The target is a YlbF family regulator from a Syntrophomonadaceae bacterium.

Target sequence: MSTNPYDNAHELSRSILQSEIFNNYLQTKKELDRKPASRDKVLEFRNRQMVVNRAHVTGEEVPADFIRQLSLDFAKLNQEKDIAAFFNAEAEFINMFNDIQEIIRQSIDKVLSE

Starting antibody Fv, with heavy chain (HC) and light chain (LC) each numbered sequentially: VH: QVQLQESGPGLVAPSQSLSITCTVSGFSLALNDVNWVRQPPGKGLEWLGMIYFFGITEYNSALKSRLSISKDNSKSQVFLKMNSLHTDDTARYYCARGPFVGLDYWGQGTTVTVSS VL: DIVLTQSPASLSASVGETVTITCRASGNINNELAWYQQKQGKSPQLLVYYANKLEDGVPSRFSGSGSGTQYSLKINSLQPDDFGSYYCQHFYGSPTFGGGTKLEIK

Structure prediction before any mutation:
Amino acid sequence: MSTNPYDNAHELSRSILQSEIFNNYLQTKKELDRKPASRDKVLEFRNRQMVVNRAHVTGEEVPADFIRQLSLDFAKLNQEKDIAAFFNAEAEFINMFNDIQEIIRQSIDKVLSE
Amino acid sequence: QVQLQESGPGLVAPSQSLSITCTVSGFSLALNDVNWVRQPPGKGLEWLGMIYFFGITEYNSALKSRLSISKDNSKSQVFLKMNSLHTDDTARYYCARGPFVGLDYWGQGTTVTVSS
Amino acid sequence: DIVLTQSPASLSASVGETVTITCRASGNINNELAWYQQKQGKSPQLLVYYANKLEDGVPSRFSGSGSGTQYSLKINSLQPDDFGSYYCQHFYGSPTFGGGTKLEIK
């Protein structure tokens, strides 16, 4: 294993791409892509979600009704099994990715607090 | 099996802060909204606020200046903080999972007494 | 903010009777209303969502109805287990609860 952090970051990326969690996420995406009507619903939802996420980060206001409708629409989408499988796999992948970032953050924080 | 469980301090002095943790199981916080509701002894239900699955919060306007809701998806925990407690804040505090149009699963609640 | 007014505040009835509890909204809430039952010492339980849809596992003697600003919960053939408190809640804007209705055995 290299002592170069950039080389190790590339190796970590390969490890993530080979993981069962990522490959399940990719498989659910492939299954969703085979159903254009369902995929288009997810894409339309994702576009509205990006508006909300950007506004949240920048401190801009979004109408409360828009936020509430986004939540309701998400619940309706999860009634379709292929869409629910995709969202569940995505959440699991995001959790793994966040766990990896936290490992790195905690290691650095430990040294800096000594 | 969907479960929610509240854990709080029991007894708190006036002017102090309240912190309650809702620990969930059987569902993902990345995919579900969570609400906070309280009930003073012998009285009705009062909605306090919520956190959407995507992390945005909404609060009861009368209490907004004293409330903070946050979560940690990886720990399956939702947090309620209320500052500047009064004796009127004595209540049973619940967390509940909400599809937007109904709270389908509730914790058993935790009682918080605000007293000197 | 939308205000929900429940009536009656309390109600006495016998086993086998049919009762109706009402919830009036200060503005149109487009059927975004739920009903809850709370037995003494227990957490609330969802009975009806979206004004008239019965939650899974709830007996069919419960039914919700209404539209616009007027909503009702009907309980046919009261059972001993039905006594307790009932709350409506809207989700049109900031979600608030009605004041509750206490249903007592006569």

All structures and effects on binding described here are computed predictions, not measurements.

## Step 1: HC Y52E/F54D

HC Y52E/F54D sharply reduces predicted binding relative to the starting design. Originally, HC Tyr52 rests against target Ile67, Arg68 and Ser71, and HC Phe54 against target Val52, Ile67 and Leu70. The variant cannot be placed reliably on the target. Carboxylates probably suit this largely hydrophobic surface poorly, since they cover less of it and are costly to strip of water.

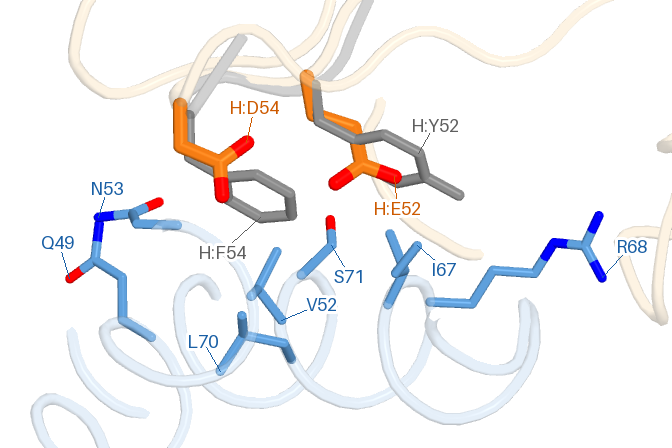
HC Y52E/F54D overlaid on the earlier pose near target Val52, Ile67, Arg68 and Leu70, with old side chains gray, new ones orange and target residues blue. Each close-up shows one of several predicted models, with close polar atoms joined by dashes; the text goes by what most predictions agree on, which may be fewer bonds.

## Step 2: LC G93S

With LC G93S, predicted binding is essentially unchanged, and the starting design remains the running best. Glycine and serine both only graze target Arg68, which suggests that the added hydroxyl finds little to do at this edge of the interface.

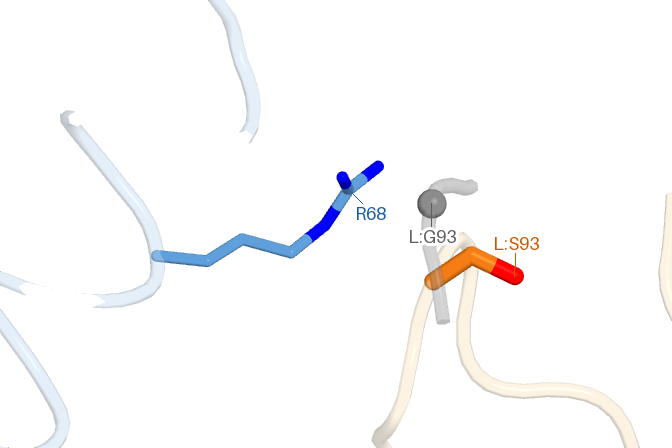
LC G93S beside target Arg68.

## Step 3: HC Y52Q/F100V

HC Y52Q/F100V underperforms by a wide margin in silico and is dropped. No dependable bound arrangement emerges. HC Phe100 has only marginal contact with target Leu72 beforehand, whereas HC Tyr52 lies along target Ile67, Arg68 and Ser71. Losing the tyrosine is thus the likelier cause, although this step does not separate the replacements.

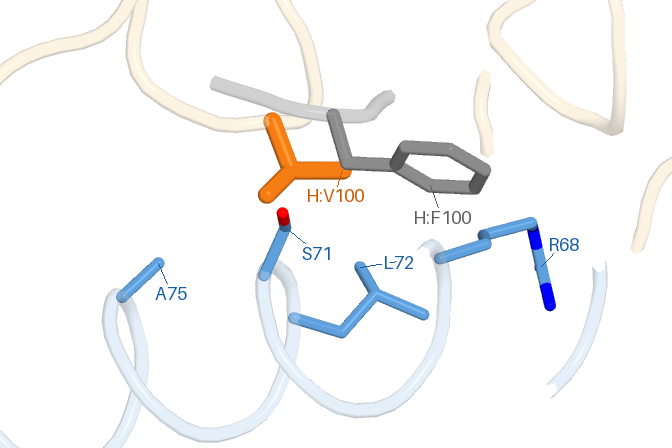
HC F100V with target Arg68, Ser71, Leu72 and Ala75.

## Step 4: HC D33N

HC D33N improves predicted binding and becomes the running best. Aspartate and asparagine both hydrogen-bond to target Ser71, so the contacts alone do not explain the gain. One plausible reading is that the neutral amide keeps the bond while avoiding the cost of partly burying a charge.

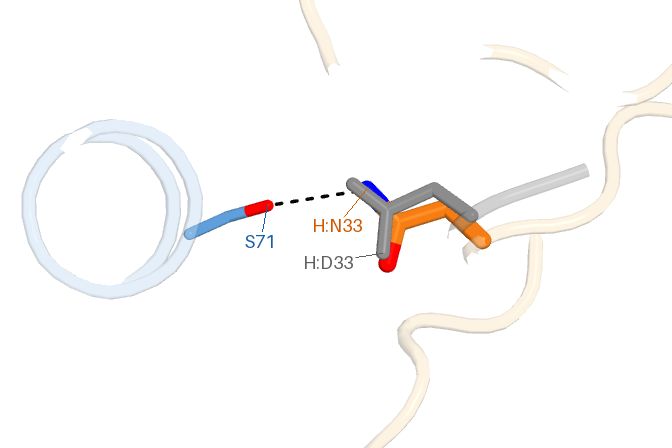
HC D33N beside target Ser71.

## Step 5: HC F54L

Predicted binding is greatly reduced by HC F54L, which is not kept. In the running best, HC Phe54 lies against target Val52, Ile67, Leu70 and Ser71; with leucine, the placement of the antibody becomes uncertain. Hydrophobic character alone appears insufficient here, and the site may need the breadth and flatness of a ring.

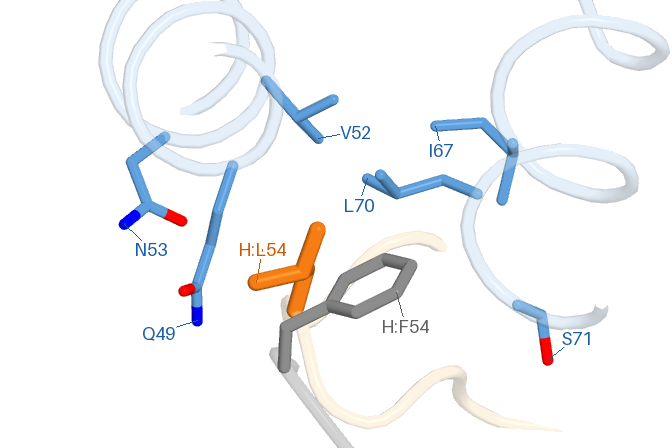
HC F54L among target Val52, Ile67, Leu70 and Ser71.

## Step 6: HC A30F/N33D

HC A30F/N33D underperforms the running best in silico and is set aside. HC Ala30 scarcely reaches target Ala91, while phenylalanine spreads over target Ala91, Ile94 and Asn95. HC Asp33 retains the hydrogen bond to target Ser71 but reverses the favorable replacement of step 4. That reversal may account for the loss, leaving the value of the phenylalanine unresolved.

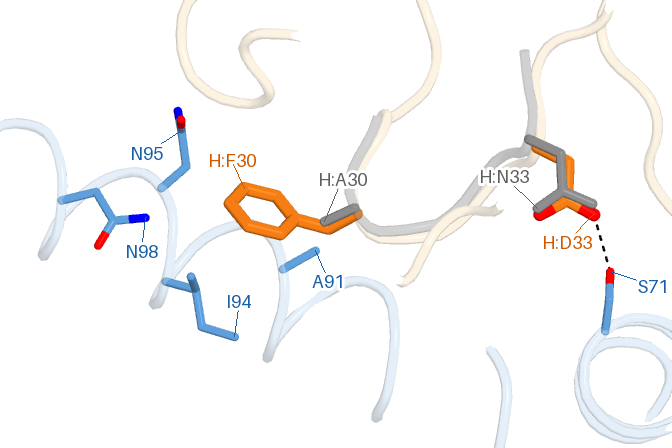
HC A30F/N33D with target Ser71, Ala91, Ile94 and Asn95.

## Step 7: HC Y52V

After HC Y52V, predicted binding is strongly reduced, so tyrosine stays. Its packing against target Ile67, Arg68 and Ser71 gives way to a complex with no well-defined arrangement. This single replacement shows that the position matters in its own right, probably because a short, branched side chain cannot span the helix surface that the ring covers.

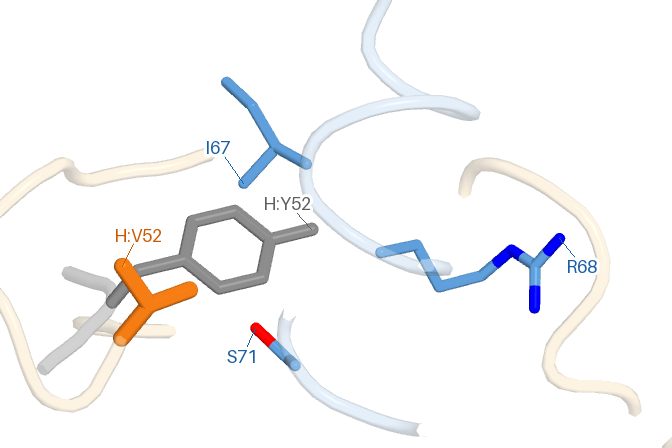
HC Y52V facing target Ile67, Arg68 and Ser71.

## Step 8: HC I56Q

HC I56Q leaves predicted binding about the same and is not carried forward. Isoleucine contacts target Val52, His56 and Ile67, whereas glutamine retains only Ile67. The lost contacts therefore seem to contribute little, making this position more tolerant than the aromatic ones in the same loop.

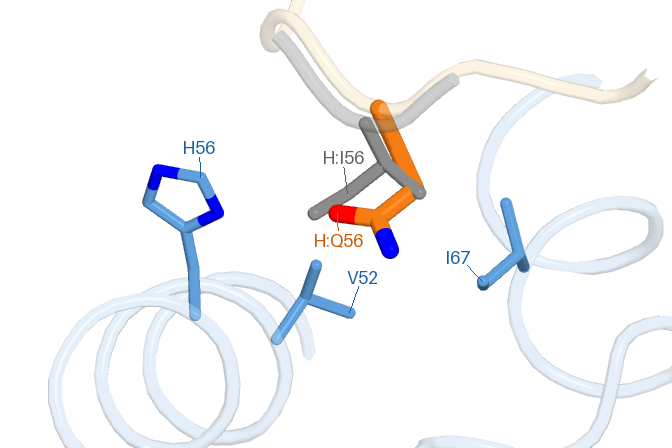
HC I56Q near target Val52, His56 and Ile67.

## Step 9: HC A30L/LC G93S

The pair HC A30L/LC G93S outperforms in silico, and both replacements join HC Asn33 in the running best. HC Leu30 turns a glancing approach to target Ala91 into packing against Ala91 and Ile94, a nonpolar patch suited to an aliphatic side chain. LC Ser93 makes no persistent target contact and is neutral alone in step 2, so the leucine is the probable source of the gain.

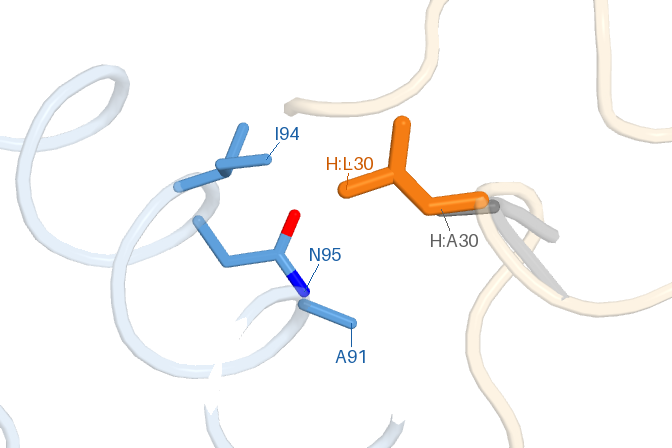
HC A30L with target Ala91, Ile94 and Asn95.

## Step 10: HC F54S/I56Y

A large reduction in predicted binding follows HC F54S/I56Y, and the running best stands. Beforehand, HC Phe54 and Ile56 together cover target Val52, His56, Ile67, Leu70 and Ser71; the variant has no trustworthy placement. Removing the phenylalanine ring is a likely cause, consistent with step 5, although the bulky new tyrosine could also interfere.

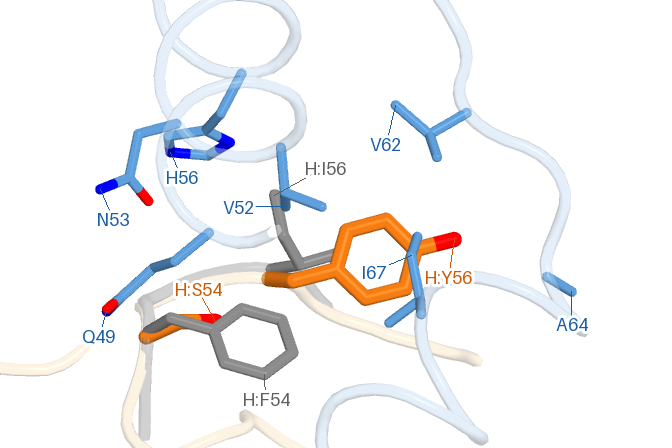
HC F54S/I56Y overlaid on the earlier pose near target Val52, His56 and Ile67.

## Step 11: HC S28K/LC F91Q

Predicted binding is improved with HC S28K/LC F91Q, and both replacements are carried forward. HC Ser28 only brushes target Ala91 and Asn95, while lysine lies against target Ala91 and Glu92, where its positive charge may complement the glutamate. LC residue 91 stays at the fringe of target Arg68.

Elsewhere, framework residue HC Ser74 gains contact with target Asn95 and a hydrogen bond to target Asp99, and HC Phe100 leaves target Leu72. The new contacts plausibly extend the interface, but neither replacement can be credited alone.

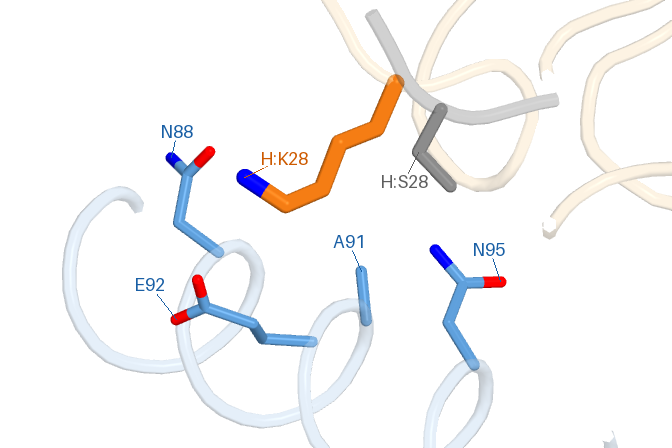
HC S28K with target Asn88, Ala91, Glu92 and Asn95.

## Step 12: HC Y52Q

On its own, HC Y52Q heavily underperforms in silico and is discarded. Tyrosine packs against target Ile67 and Ser71, whereas glutamine touches Ile67 and hydrogen-bonds to Ser71. HC Phe100 also trades contact with target Lys76 for Leu72. The new hydrogen bond apparently cannot make up for the missing aromatic surface, in keeping with every other replacement of this tyrosine.

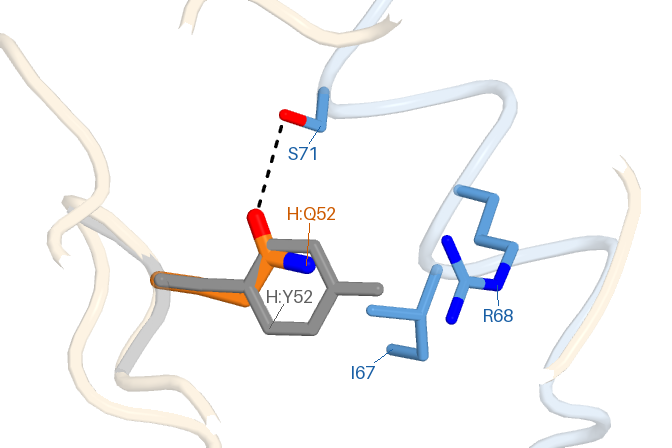
HC Y52Q facing target Ile67, Arg68 and Ser71.

## Step 13: HC K28S/F53V

HC K28S/F53V reduces predicted binding, and neither replacement is kept. HC Phe53 reaches target Phe45, Ser71 and Phe74, but valine reaches only Phe74. HC Ser28 gives up the lysine's packing against target Ala91 and Glu92, and HC Ser74 disengages from target Asn95 and Asp99.

Nearby, HC Phe54 shifts from target Ile67 toward Phe45 and Gln49, and HC Tyr52 picks up target Arg68. Either the thinner aromatic cluster or the loss of lysine could explain the decline, and both may contribute.

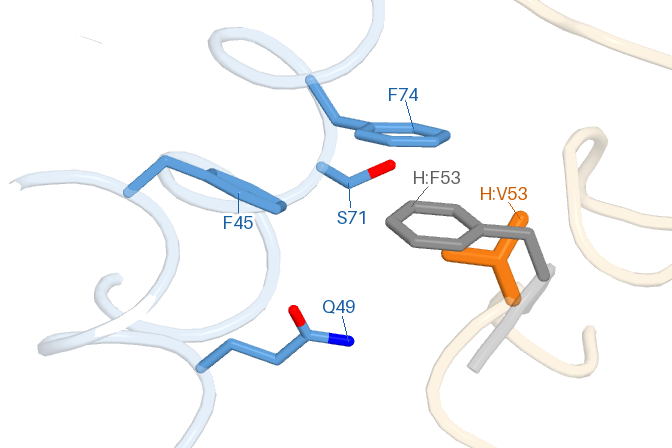
HC F53V among target Phe45, Gln49, Ser71 and Phe74.

## Step 14: HC L30I/LC S94T

The variant HC L30I/LC S94T underperforms in silico, leaving the running best in place. Isoleucine meets target Ala91 and Ile94 as leucine does, and LC residue 94 still only skims target Arg68, so the direct contacts offer no explanation.

HC Lys28 gains a salt bridge to target Glu92 and HC Phe54 contacts target Val52, but HC Ser74 loses target Asn95 and Asp99. A subtle shift that sacrifices this framework contact may outweigh the gains.

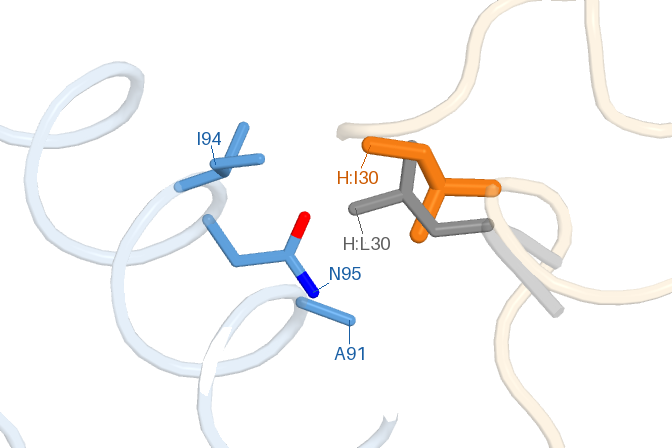
HC L30I with target Ala91, Ile94 and Asn95.

## Step 15: HC L31Y

With HC L31Y, predicted binding is much reduced, so leucine is retained. Leucine nestles among target Phe74, Phe87, Asn88 and Ala91. Tyrosine keeps all but Asn88 and adds a hydrogen bond to target Glu90.

HC Phe54 gains target Val52 and LC Ser93 forms a backbone hydrogen bond with target Arg68, but HC Lys28 loses target Glu92 and HC Ser74 loses target Asn95 and Asp99. The ring may be too large for the pocket, displacing this side of the antibody.

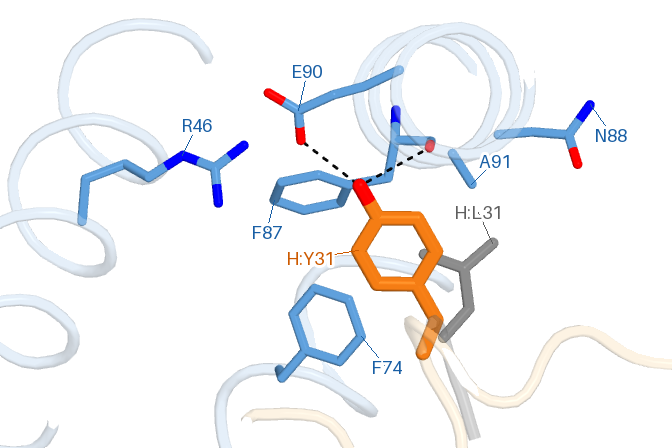
HC L31Y among target Phe74, Phe87, Asn88, Glu90 and Ala91.

## The resulting design

The best design overall comes from step 11. It carries HC S28K/A30L/D33N and LC F91Q/G93S, far outperforms the starting design in silico, and has a confidently predicted interface.

Final sequence: VH: QVQLQESGPGLVAPSQSLSITCTVSGFKLLLNNVNWVRQPPGKGLEWLGMIYFFGITEYNSALKSRLSISKDNSKSQVFLKMNSLHTDDTARYYCARGPFVGLDYWGQGTTVTVSS VL: DIVLTQSPASLSASVGETVTITCRASGNINNELAWYQQKQGKSPQLLVYYANKLEDGVPSRFSGSGSGTQYSLKINSLQPDDFGSYYCQHQYSSPTFGGGTKLEIK

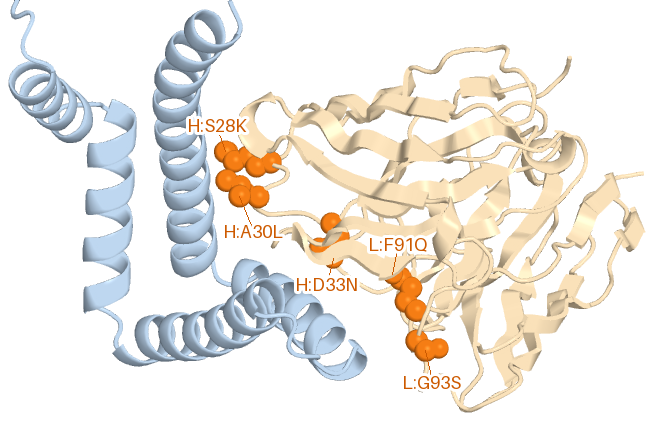
The final complex, with the target pale blue, the binder pale orange and side chains that differ from the start as orange spheres.

## What the predictions favor against this target

The predictions favor a hydrophobic interface carried by the heavy chain. Aromatic HC Tyr52 and Phe54 cover the target helix around Ile67 and Ser71, and aliphatic HC Leu31 fits beside target Phe74 and Phe87. HC Phe53 against target Phe45 and Phe74, and HC Leu30 against target Ala91 and Ile94, also appear useful, though their evidence comes from paired replacements.

Around this core, neutral asparagine is preferred to aspartate at HC 33 for bonding to target Ser71. The best design also places HC Lys28 by target Glu92, HC Glu58 in a salt bridge with target Arg68, and HC Phe100 on target Ala75, Lys76 and Gln79. The contact of HC Ser74 with target Asn95 and Asp99 seems worth preserving, since every variant that loses it underperforms in silico. HC 56 and LC 93 tolerate glutamine and serine, respectively.

The predictions argue against acidic, polar or smaller aliphatic substitutes for the rings at HC 52 and 54, and against tyrosine at HC 31. At HC 31 and 52, an added hydrogen bond does not compensate for disturbing the hydrophobic fit.